# Side-chain swaps in an antibody against a FeoC domain protein

The target was an HTH-type FeoC domain-containing transcriptional regulator, possibly represented by just one domain. The binder was an antibody Fv.

Target sequence: MLVTSIRDYVQLKGRAELQDIARHFRIPNSATAQMLDFWIKKGSIEQITIGDNQSACTPNQCKTCSGCNITQQIVYVWLNK

Starting antibody: VH: EVQLVESGGGLVQPGGSLRLSCAASEFTISSTEMSWVRQAPGKGLEWVSVIDSSRYTHYADSVKGRFTISRDSSKNTLYLQMNSLRAEDTAVYYCARNGISFNFKYWGQGTLVTVSS VL: DIQMTQPPSPLFASVGDRVTITCRASQSIEDSLAWYQQKPGKAPKLLIYKASNLDSGVPSRFSGSGSETEFTLTISSLQPDDFATYYCQQHYGKYYTFGQGTKVEIK

In silico complex, binder last:
């Protein structure tokens, strides 16, 4: 089943970015996130957000600050090991 | 600019212990994934350990059970406690901050650990 | 563990040469590969991440390609500053591994 295959993939990697999971299974990010929510509610997977810098910069500011990141990394972490 | 400064290296006998420190500036270490990477003299790079923003930790098999990665958010400092040191642990130890996609974007200058009788 | 294999060092080249360095993974790592440059006495410097993305500030003569198990770093026209050791590194999971390095030396 796809929902168990997604769990197994996150378990295998220990952690995975949302876009990598979606690309691996060839499904949209939103559908991937919904399937992972099932495992988050089960307590097997945790969602975290990681950035290359502080999240102080936004698209509306058009800042030239070093390390400004207008994309965030949604990451799923395997909890049962 | 992001800066990482390692300290605590030195000469130690086999079986001894050392604690390495990595002081971070221009970012908060608790919001990022941080690693230790080592390089034996004349040899290649070897990843040692990682701690992520949720305090989840992993270790290379060669150091598991002997080394402990940790951090102190109030001092913005990463640590590596090294116990039961062996000659093969002799290396320059780098701390590194992960960038986008879990690569090692930011590196310190390294601290030398020599394990010798 | 995922083993990363680079060709034996050194690789001899002249200024102006097109240089390619290969890296092979023992299993598929998708695009989870980074390239680093290291000069003696210095910390490694990130060049490429996710197989093909150039890090900011890295000269455009550097490029990366490949996926799954076979990867290539290319320097389109070697400059004097490019004589260094190059490492590939997989970041597919939480257990990272580096290749053994490929030293680019003057011919």

The site spanned a helical patch including target Tyr9, Leu12, Lys13, Asp20, Arg23 and His24, and strands bearing Arg15, Glu17, Glu46, Ile48, Ile50, Val75 and Val77, with adjoining loops. Numbering is sequential along each chain, not by an antibody convention.

All structures and binding changes described here are computational predictions, not observations. Each variant was compared with the template, the best design up to that point, which was initially the starting antibody.

## Light-chain Gly93Trp

Light-chain Gly93Trp left predicted binding unchanged. The glycine backbone had hydrogen-bonded to target Arg15, whereas tryptophan lay against target Leu12. Light-chain Tyr95 reached Arg15, but hydrogen bonds to target Lys13 and Glu17 disappeared. New packing apparently only offset the lost polar contacts, and the template stayed.

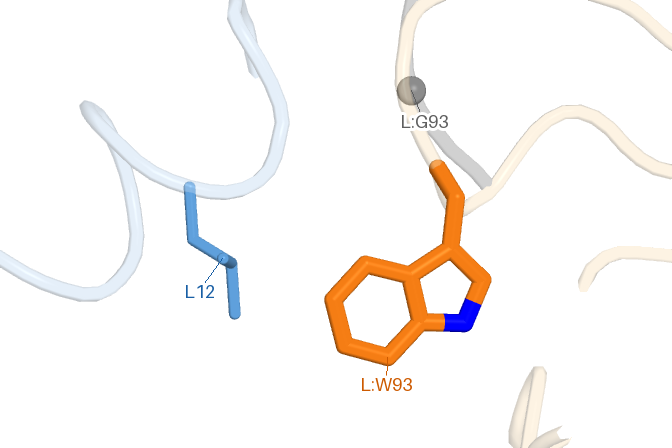
Light-chain Gly93Trp by target Leu12, with the old binder overlaid on the new pose (old side chain gray, new orange, target blue). The close-ups each come from a single predicted structure, whose polar contacts are dashed; the text counts only contacts that most of the models share.

## Heavy-chain Phe27Leu, Tyr56Trp, Phe102Leu; light-chain Lys50Phe

Heavy-chain Phe27Leu, Tyr56Trp and Phe102Leu with light-chain Lys50Phe gave a large predicted loss. No reliable pose emerged. Phe102 had rested on target Arg15, Glu17 and Val75, and Lys50 had formed a salt bridge with target Asp20. Removing that ring or that charge could have been responsible.

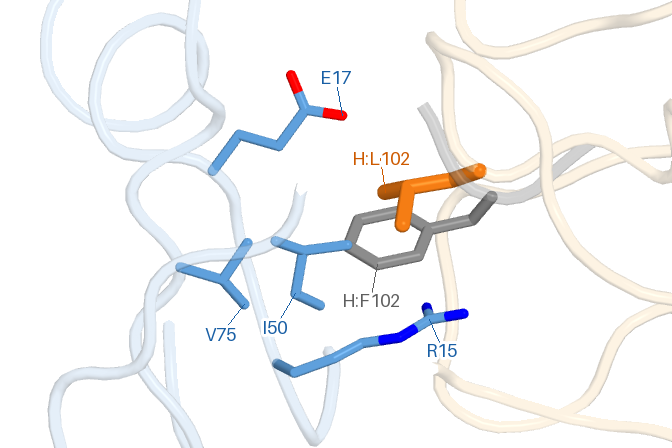
Heavy-chain Phe102Leu, overlaid on the template pose, near target Arg15, Glu17, Ile50 and Val75.

## Heavy-chain Arg97Lys; light-chain Glu30Arg, Ser32His, Gly93Leu

With heavy-chain Arg97Lys and light-chain Glu30Arg, Ser32His and Gly93Leu, predicted binding was reduced. The antibody's placement was uncertain. Glu30 had hydrogen-bonded to target Tyr9 and His24, and arginine may have suited this patch poorly with target Lys13 nearby.

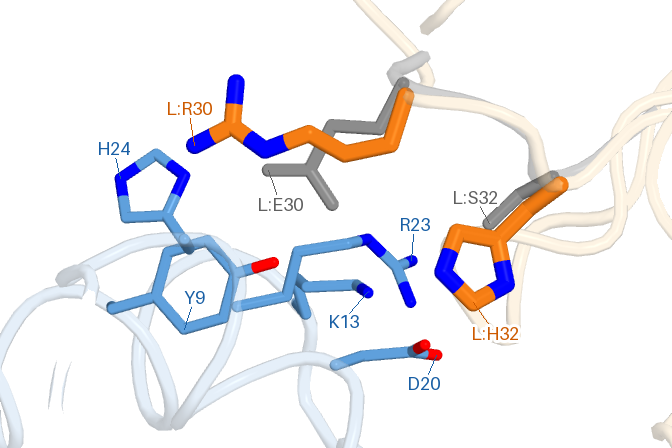
Light-chain Glu30Arg and Ser32His, overlaid on the template pose, near target Tyr9, Lys13 and His24.

## Heavy-chain Glu33Ile; light-chain Ser32Asp, Tyr92Phe, Lys94Arg

Heavy-chain Glu33Ile with light-chain Ser32Asp, Tyr92Phe and Lys94Arg was predicted to strengthen binding. Position 33 traded a salt bridge with target Arg15 for hydrophobic contact with target Ile50. Asp32, despite approaching target Asp20, formed a salt bridge with target Lys13, as did light-chain Glu30. Phe92 lost a backbone hydrogen bond but covered target Leu12 as well as Lys13, and Arg94 kept its backbone bond to Lys13.

Better charge matching and nonpolar burial plausibly outweighed the lost contacts, although no single swap could be credited. This variant became the template.

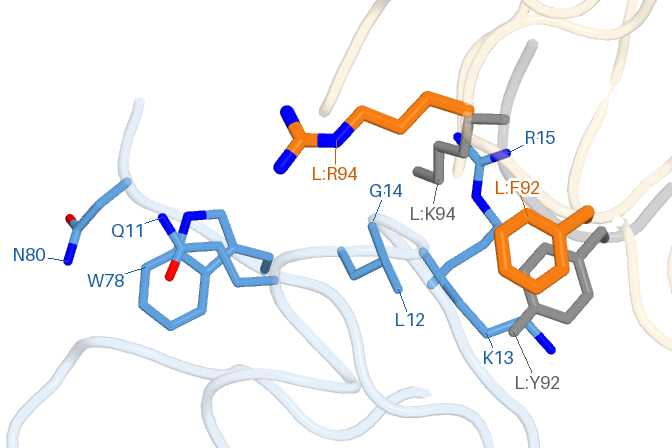
Light-chain Lys94Arg and Tyr92Phe beside target Leu12, Lys13, Gly14 and Arg15.

## Heavy-chain Ile100Leu, Phe102Trp; light-chain Lys50Trp, Phe92Leu

Combining heavy-chain Ile100Leu and Phe102Trp with light-chain Lys50Trp and Phe92Leu sharply reduced predicted binding. The complex could not be modelled reliably. Tryptophan may have crowded the place of Phe102 on target residues 15–17, Ile50 and Val75, but the bridge to target Asp20 and the ring over target Leu12 were also removed.

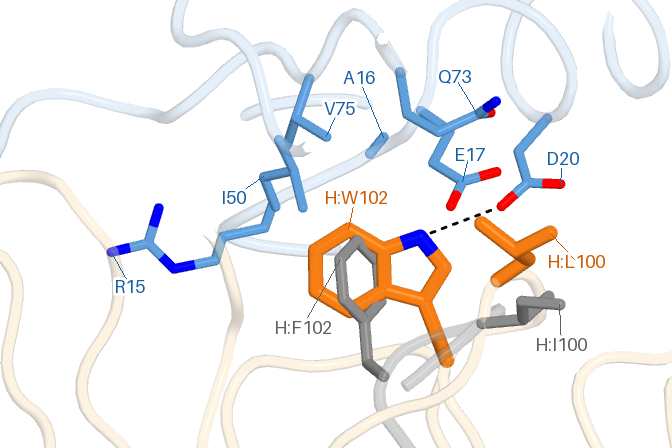
Heavy-chain Phe102Trp and Ile100Leu near target Arg15, Glu17, Gln73 and Val75.

## Heavy-chain Tyr56Ser

Heavy-chain Tyr56Ser alone produced a predicted gain. Tyrosine had leaned on target Val77, which serine only grazed. However, heavy-chain Ser53 gained a hydrogen bond to target Glu46, and heavy-chain Ser31 paired backbones with target Gly51. The smaller residue probably let the neighbouring loops settle against the target. The swap entered the template.

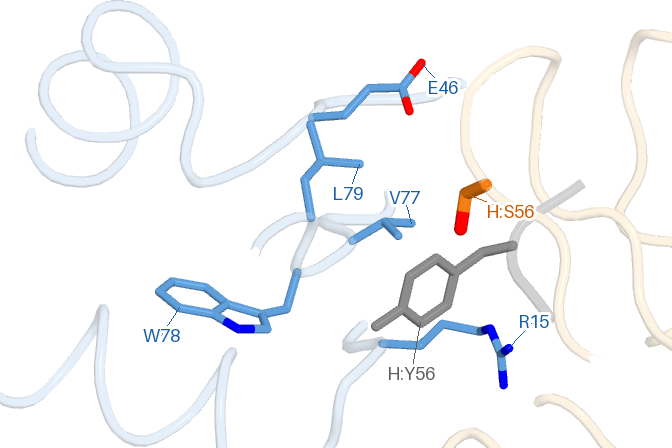
Heavy-chain Tyr56Ser near target Glu46, Val77 and Leu79.

## Heavy-chain Ser31Lys

Predicted binding was unchanged by heavy-chain Ser31Lys. The bond to target Gly51 survived, as expected for a contact made through the backbone. Light-chain Arg94 added a hydrogen bond to the target Gln11 backbone without evident benefit, and the template kept serine.

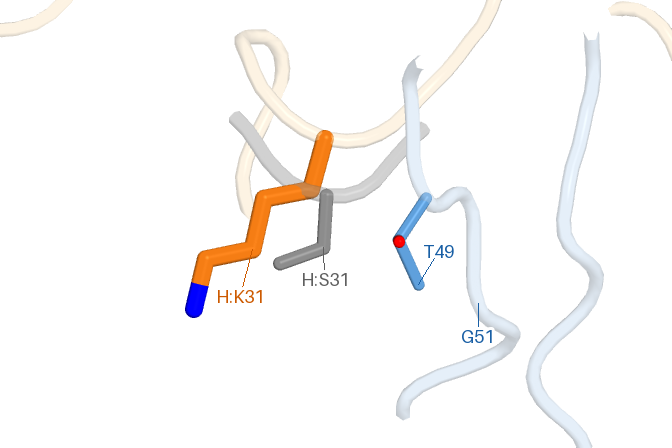
Heavy-chain Ser31Lys beside target Thr49 and Gly51.

## Heavy-chain Arg55Asn

Heavy-chain Arg55Asn was predicted to weaken binding. Arginine had lain along target Glu46 and Leu79 and formed a salt bridge with the former, whereas asparagine made no lasting contact. The pose shifted, gaining some contacts through the third heavy-chain loop but losing those of heavy-chain Ser31, Asp52 and Ser53. A short polar side chain seemed unable to anchor this edge.

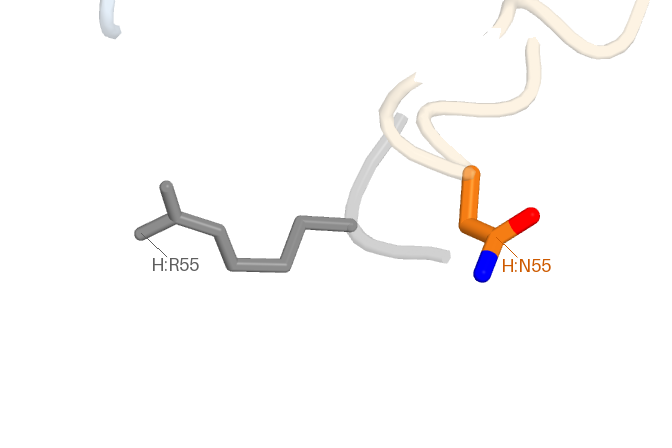
Heavy-chain Arg55Asn, with the old binder overlaid on the new pose and no target residue near enough to draw.

## Heavy-chain Ser101Gln; light-chain Phe92Tyr, Tyr95Gly, Tyr96Met

Heavy-chain Ser101Gln with light-chain Phe92Tyr, Tyr95Gly and Tyr96Met made no difference to predicted binding. Tyr92 covered target Leu12 and Lys13 just as phenylalanine had. Met96 replaced a hydrogen bond to target Arg15 with packing, Gln101 lost the backbone bond to target Glu17, and Tyr95 had offered little contact to lose. These contacts seemed replaceable, and the template stood.

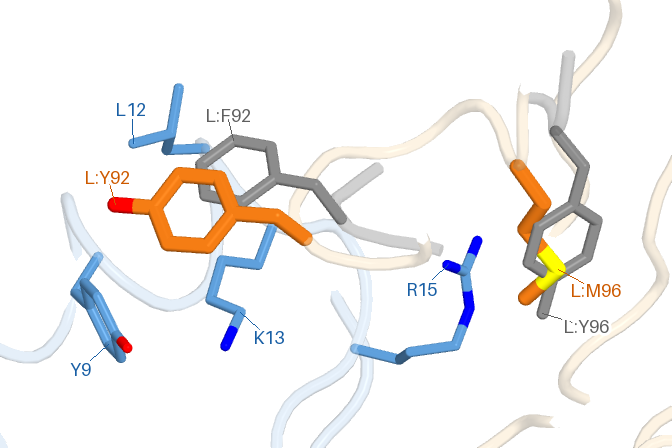
Light-chain Phe92Tyr and Tyr96Met near target Leu12, Lys13 and Arg15.

## Heavy-chain His58Asn, Phe102Tyr; light-chain Phe92Leu, Arg94Gln

Heavy-chain His58Asn and Phe102Tyr with light-chain Phe92Leu and Arg94Gln brought a large predicted loss. No dependable pose was found. An added hydroxyl at 102 may have fitted badly near target Ala16 and Val75, or leucine at 92 may have covered target Leu12 and Lys13 too poorly.

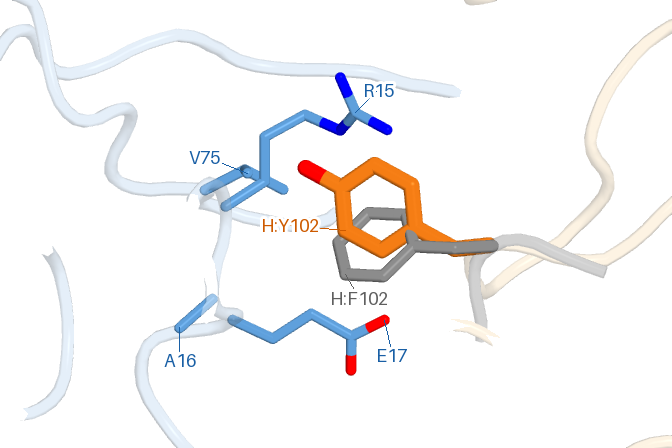
Heavy-chain Phe102Tyr against target Arg15, Ala16, Glu17 and Val75.

## Heavy-chain Thr28Asn, Thr32Val, Asp52Ala; light-chain Phe92Leu

Heavy-chain Thr28Asn, Thr32Val and Asp52Ala with light-chain Phe92Leu were predicted to weaken binding greatly. The pose was unresolved. Both threonines had been marginal contacts, while heavy-chain Asp52 had paired with target Arg15. Phe92Leu had now accompanied repeated losses, which cast suspicion on it without isolating it.

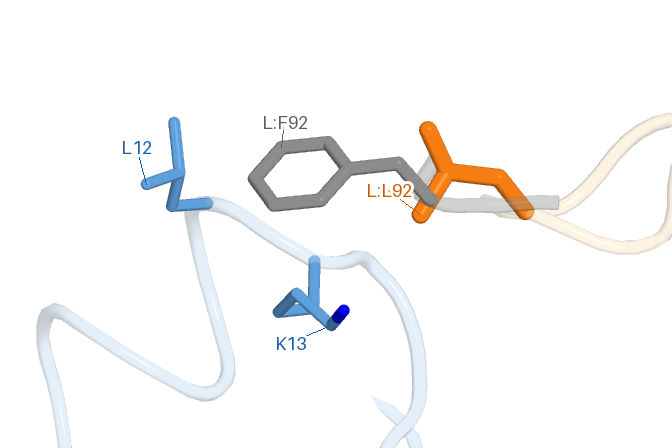
Light-chain Phe92Leu beside target Leu12 and Lys13.

## Heavy-chain Ser53Lys; light-chain Glu30Ile, Asp32Arg, Tyr95Glu

For heavy-chain Ser53Lys with light-chain Glu30Ile, Asp32Arg and Tyr95Glu, predicted binding was much reduced. No convincing complex formed in the model. Both carboxylates paired with target Lys13 were gone, one replaced by a positive charge that would likely repel it. The serine that bonded to target Glu46 was also removed.

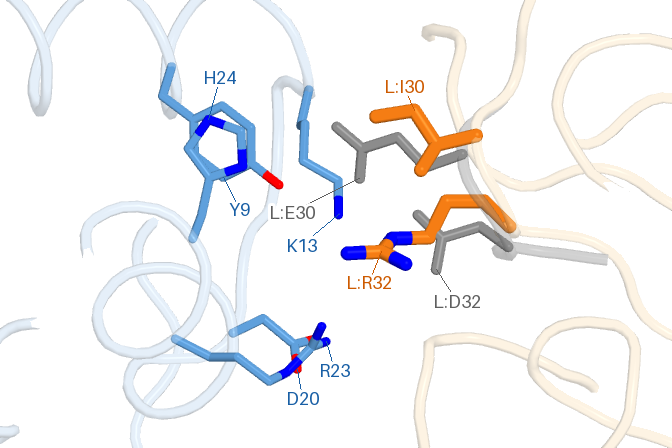
Light-chain Glu30Ile and Asp32Arg, overlaid on the template pose, near target Tyr9, Lys13 and Asp20.

## Heavy-chain Phe27Leu

On its own, heavy-chain Phe27Leu left predicted binding unchanged. Phenylalanine had merely brushed target Asp52, and leucine made no persistent contact. This peripheral swap was therefore an unlikely cause of the earlier loss that included it. It was not retained.

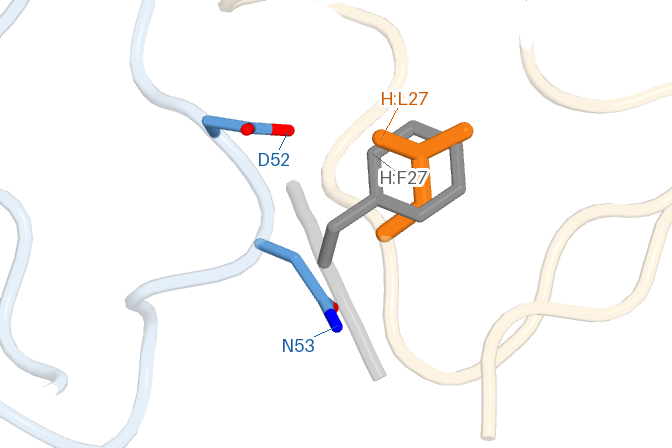
Heavy-chain Phe27Leu near target Asp52 and Asn53.

## Heavy-chain Arg55Leu

Heavy-chain Arg55Leu was neutral for predicted binding. Leucine gave up the salt bridge but still lay against target Glu46 and Leu79. Set beside the asparagine result, this suggested that packing mattered more here than charge. The template kept arginine.

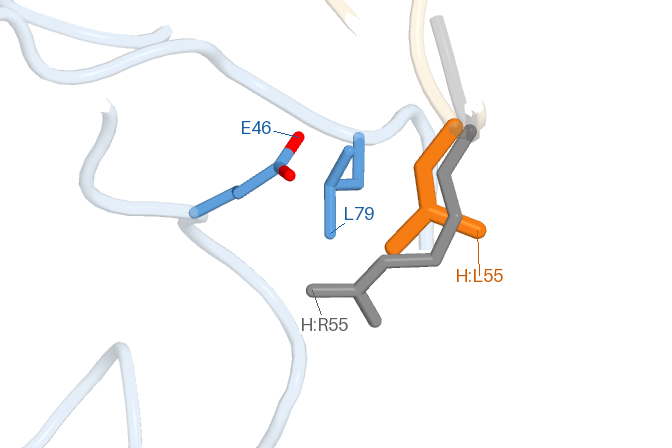
Heavy-chain Arg55Leu against target Glu46 and Leu79.

## Heavy-chain Ser31Arg

Heavy-chain Ser31Arg gave neither a predicted gain nor a loss. Like serine and lysine, arginine paired its backbone with target Gly51, so side-chain identity appeared to matter little. The template was unaltered.

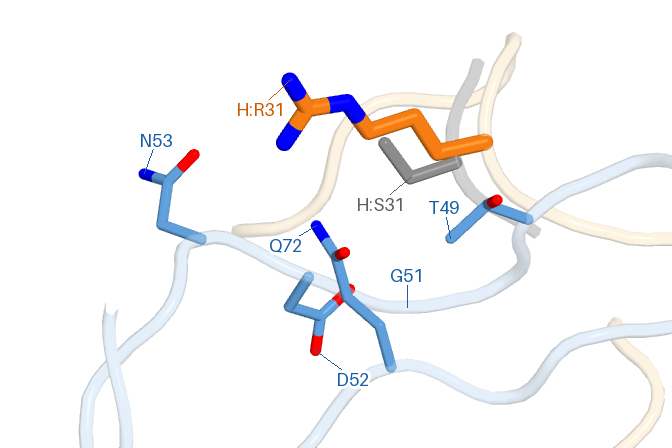
Heavy-chain Ser31Arg near target Thr49, Gly51 and Asp52.

## Heavy-chain Thr28Gln, Ile33Gly, Arg55Leu; light-chain Phe92Val

Heavy-chain Thr28Gln, Ile33Gly and Arg55Leu with light-chain Phe92Val caused a large predicted loss. The binding mode was undetermined. Since Arg55Leu was tolerated alone, likelier causes were removing the isoleucine from target Ile48 and Ile50 or shrinking the cover over target Leu12 and Lys13.

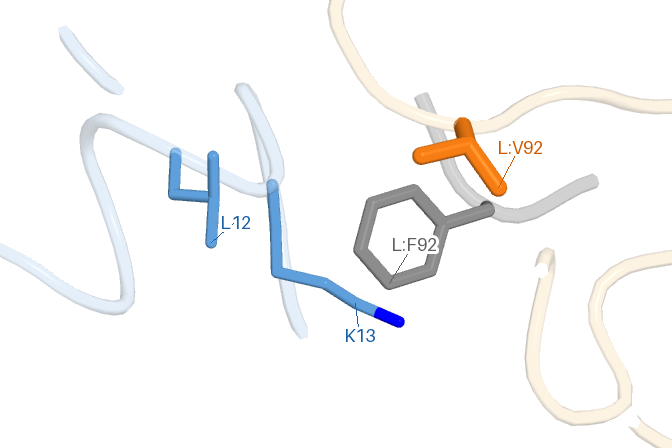
Light-chain Phe92Val beside target Leu12 and Lys13.

## Heavy-chain Ser31Lys, Asp52Ala; light-chain His91Leu, Arg94Gln

With heavy-chain Ser31Lys and Asp52Ala and light-chain His91Leu and Arg94Gln, predicted binding was improved. Ala52 exchanged the salt bridge with target Arg15 for packing on Arg15 and target Val77, while heavy-chain Val50 and His58 gained contacts with that arginine. Gln94 hydrogen-bonded to the target Gln11 backbone and, through its own backbone, to Arg15; it also removed a positive charge near target Lys81. Lys31 kept its backbone bond, and position 91 remained out of contact.

A closer fit around Arg15 may have explained the gain, though the swaps were not separated. Asp52Ala and Arg94Gln had each appeared in a large loss, both times alongside Phe92Leu. This variant became the template.

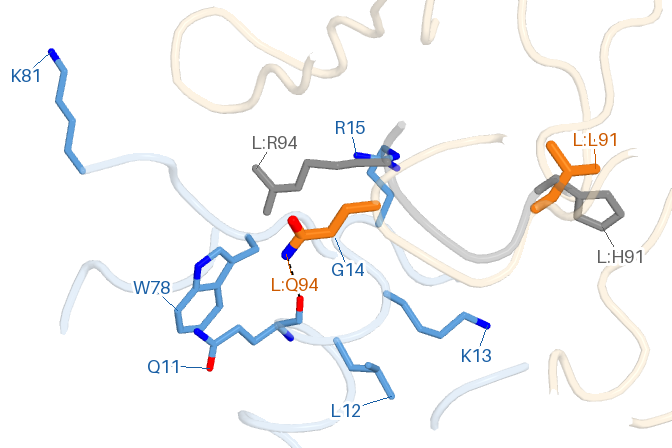
Light-chain Arg94Gln and His91Leu near target Gln11, Lys13, Arg15 and Lys81.

## What the target asks of a binder

The last template was the best design, with a confidently modelled interface and a large predicted gain over the start.

Final antibody: VH: EVQLVESGGGLVQPGGSLRLSCAASEFTISKTIMSWVRQAPGKGLEWVSVIASSRSTHYADSVKGRFTISRDSSKNTLYLQMNSLRAEDTAVYYCARNGISFNFKYWGQGTLVTVSS VL: DIQMTQPPSPLFASVGDRVTITCRASQSIEDDLAWYQQKPGKAPKLLIYKASNLDSGVPSRFSGSGSETEFTLTISSLQPDDFATYYCQQLFGQYYTFGQGTKVEIK

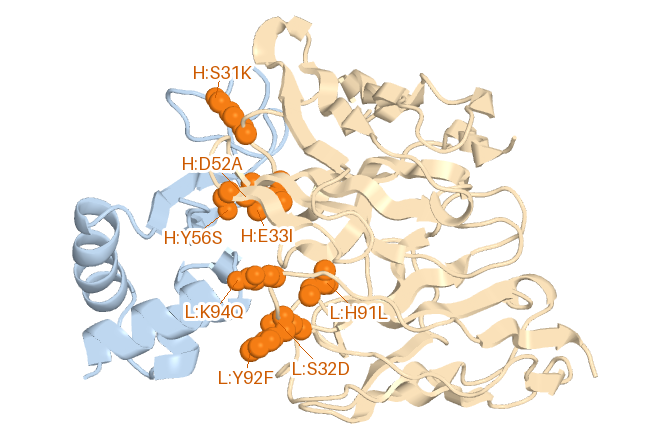
The final complex, with the target pale blue, the binder pale orange and side chains differing from the start as orange spheres.

The predictions favored enclosing target Arg15 with packing and hydrogen bonds, with no need for a salt bridge. Heavy-chain Phe102 and Ala52 lay against it, and Ile33 extended the nonpolar surface to target Ile48 and Ile50. Small serine was preferred to tyrosine at heavy-chain 56, while position 55 suited a side chain able to pack on target Glu46 and Leu79. Heavy-chain 27 and 31 were permissive.

On the helical patch, the predictions favored an aromatic ring at light-chain 92 over target Leu12 and Lys13, acidic residues at 30 and 32, lysine at 50 facing target Asp20, and neutral glutamine at 94.

They argued against asparagine at heavy-chain 55. More tentatively, since the evidence came from combined swaps, they also disfavored replacing heavy-chain Phe102, aliphatic residues at light-chain 92, and positive charge at light-chain 30 or 32.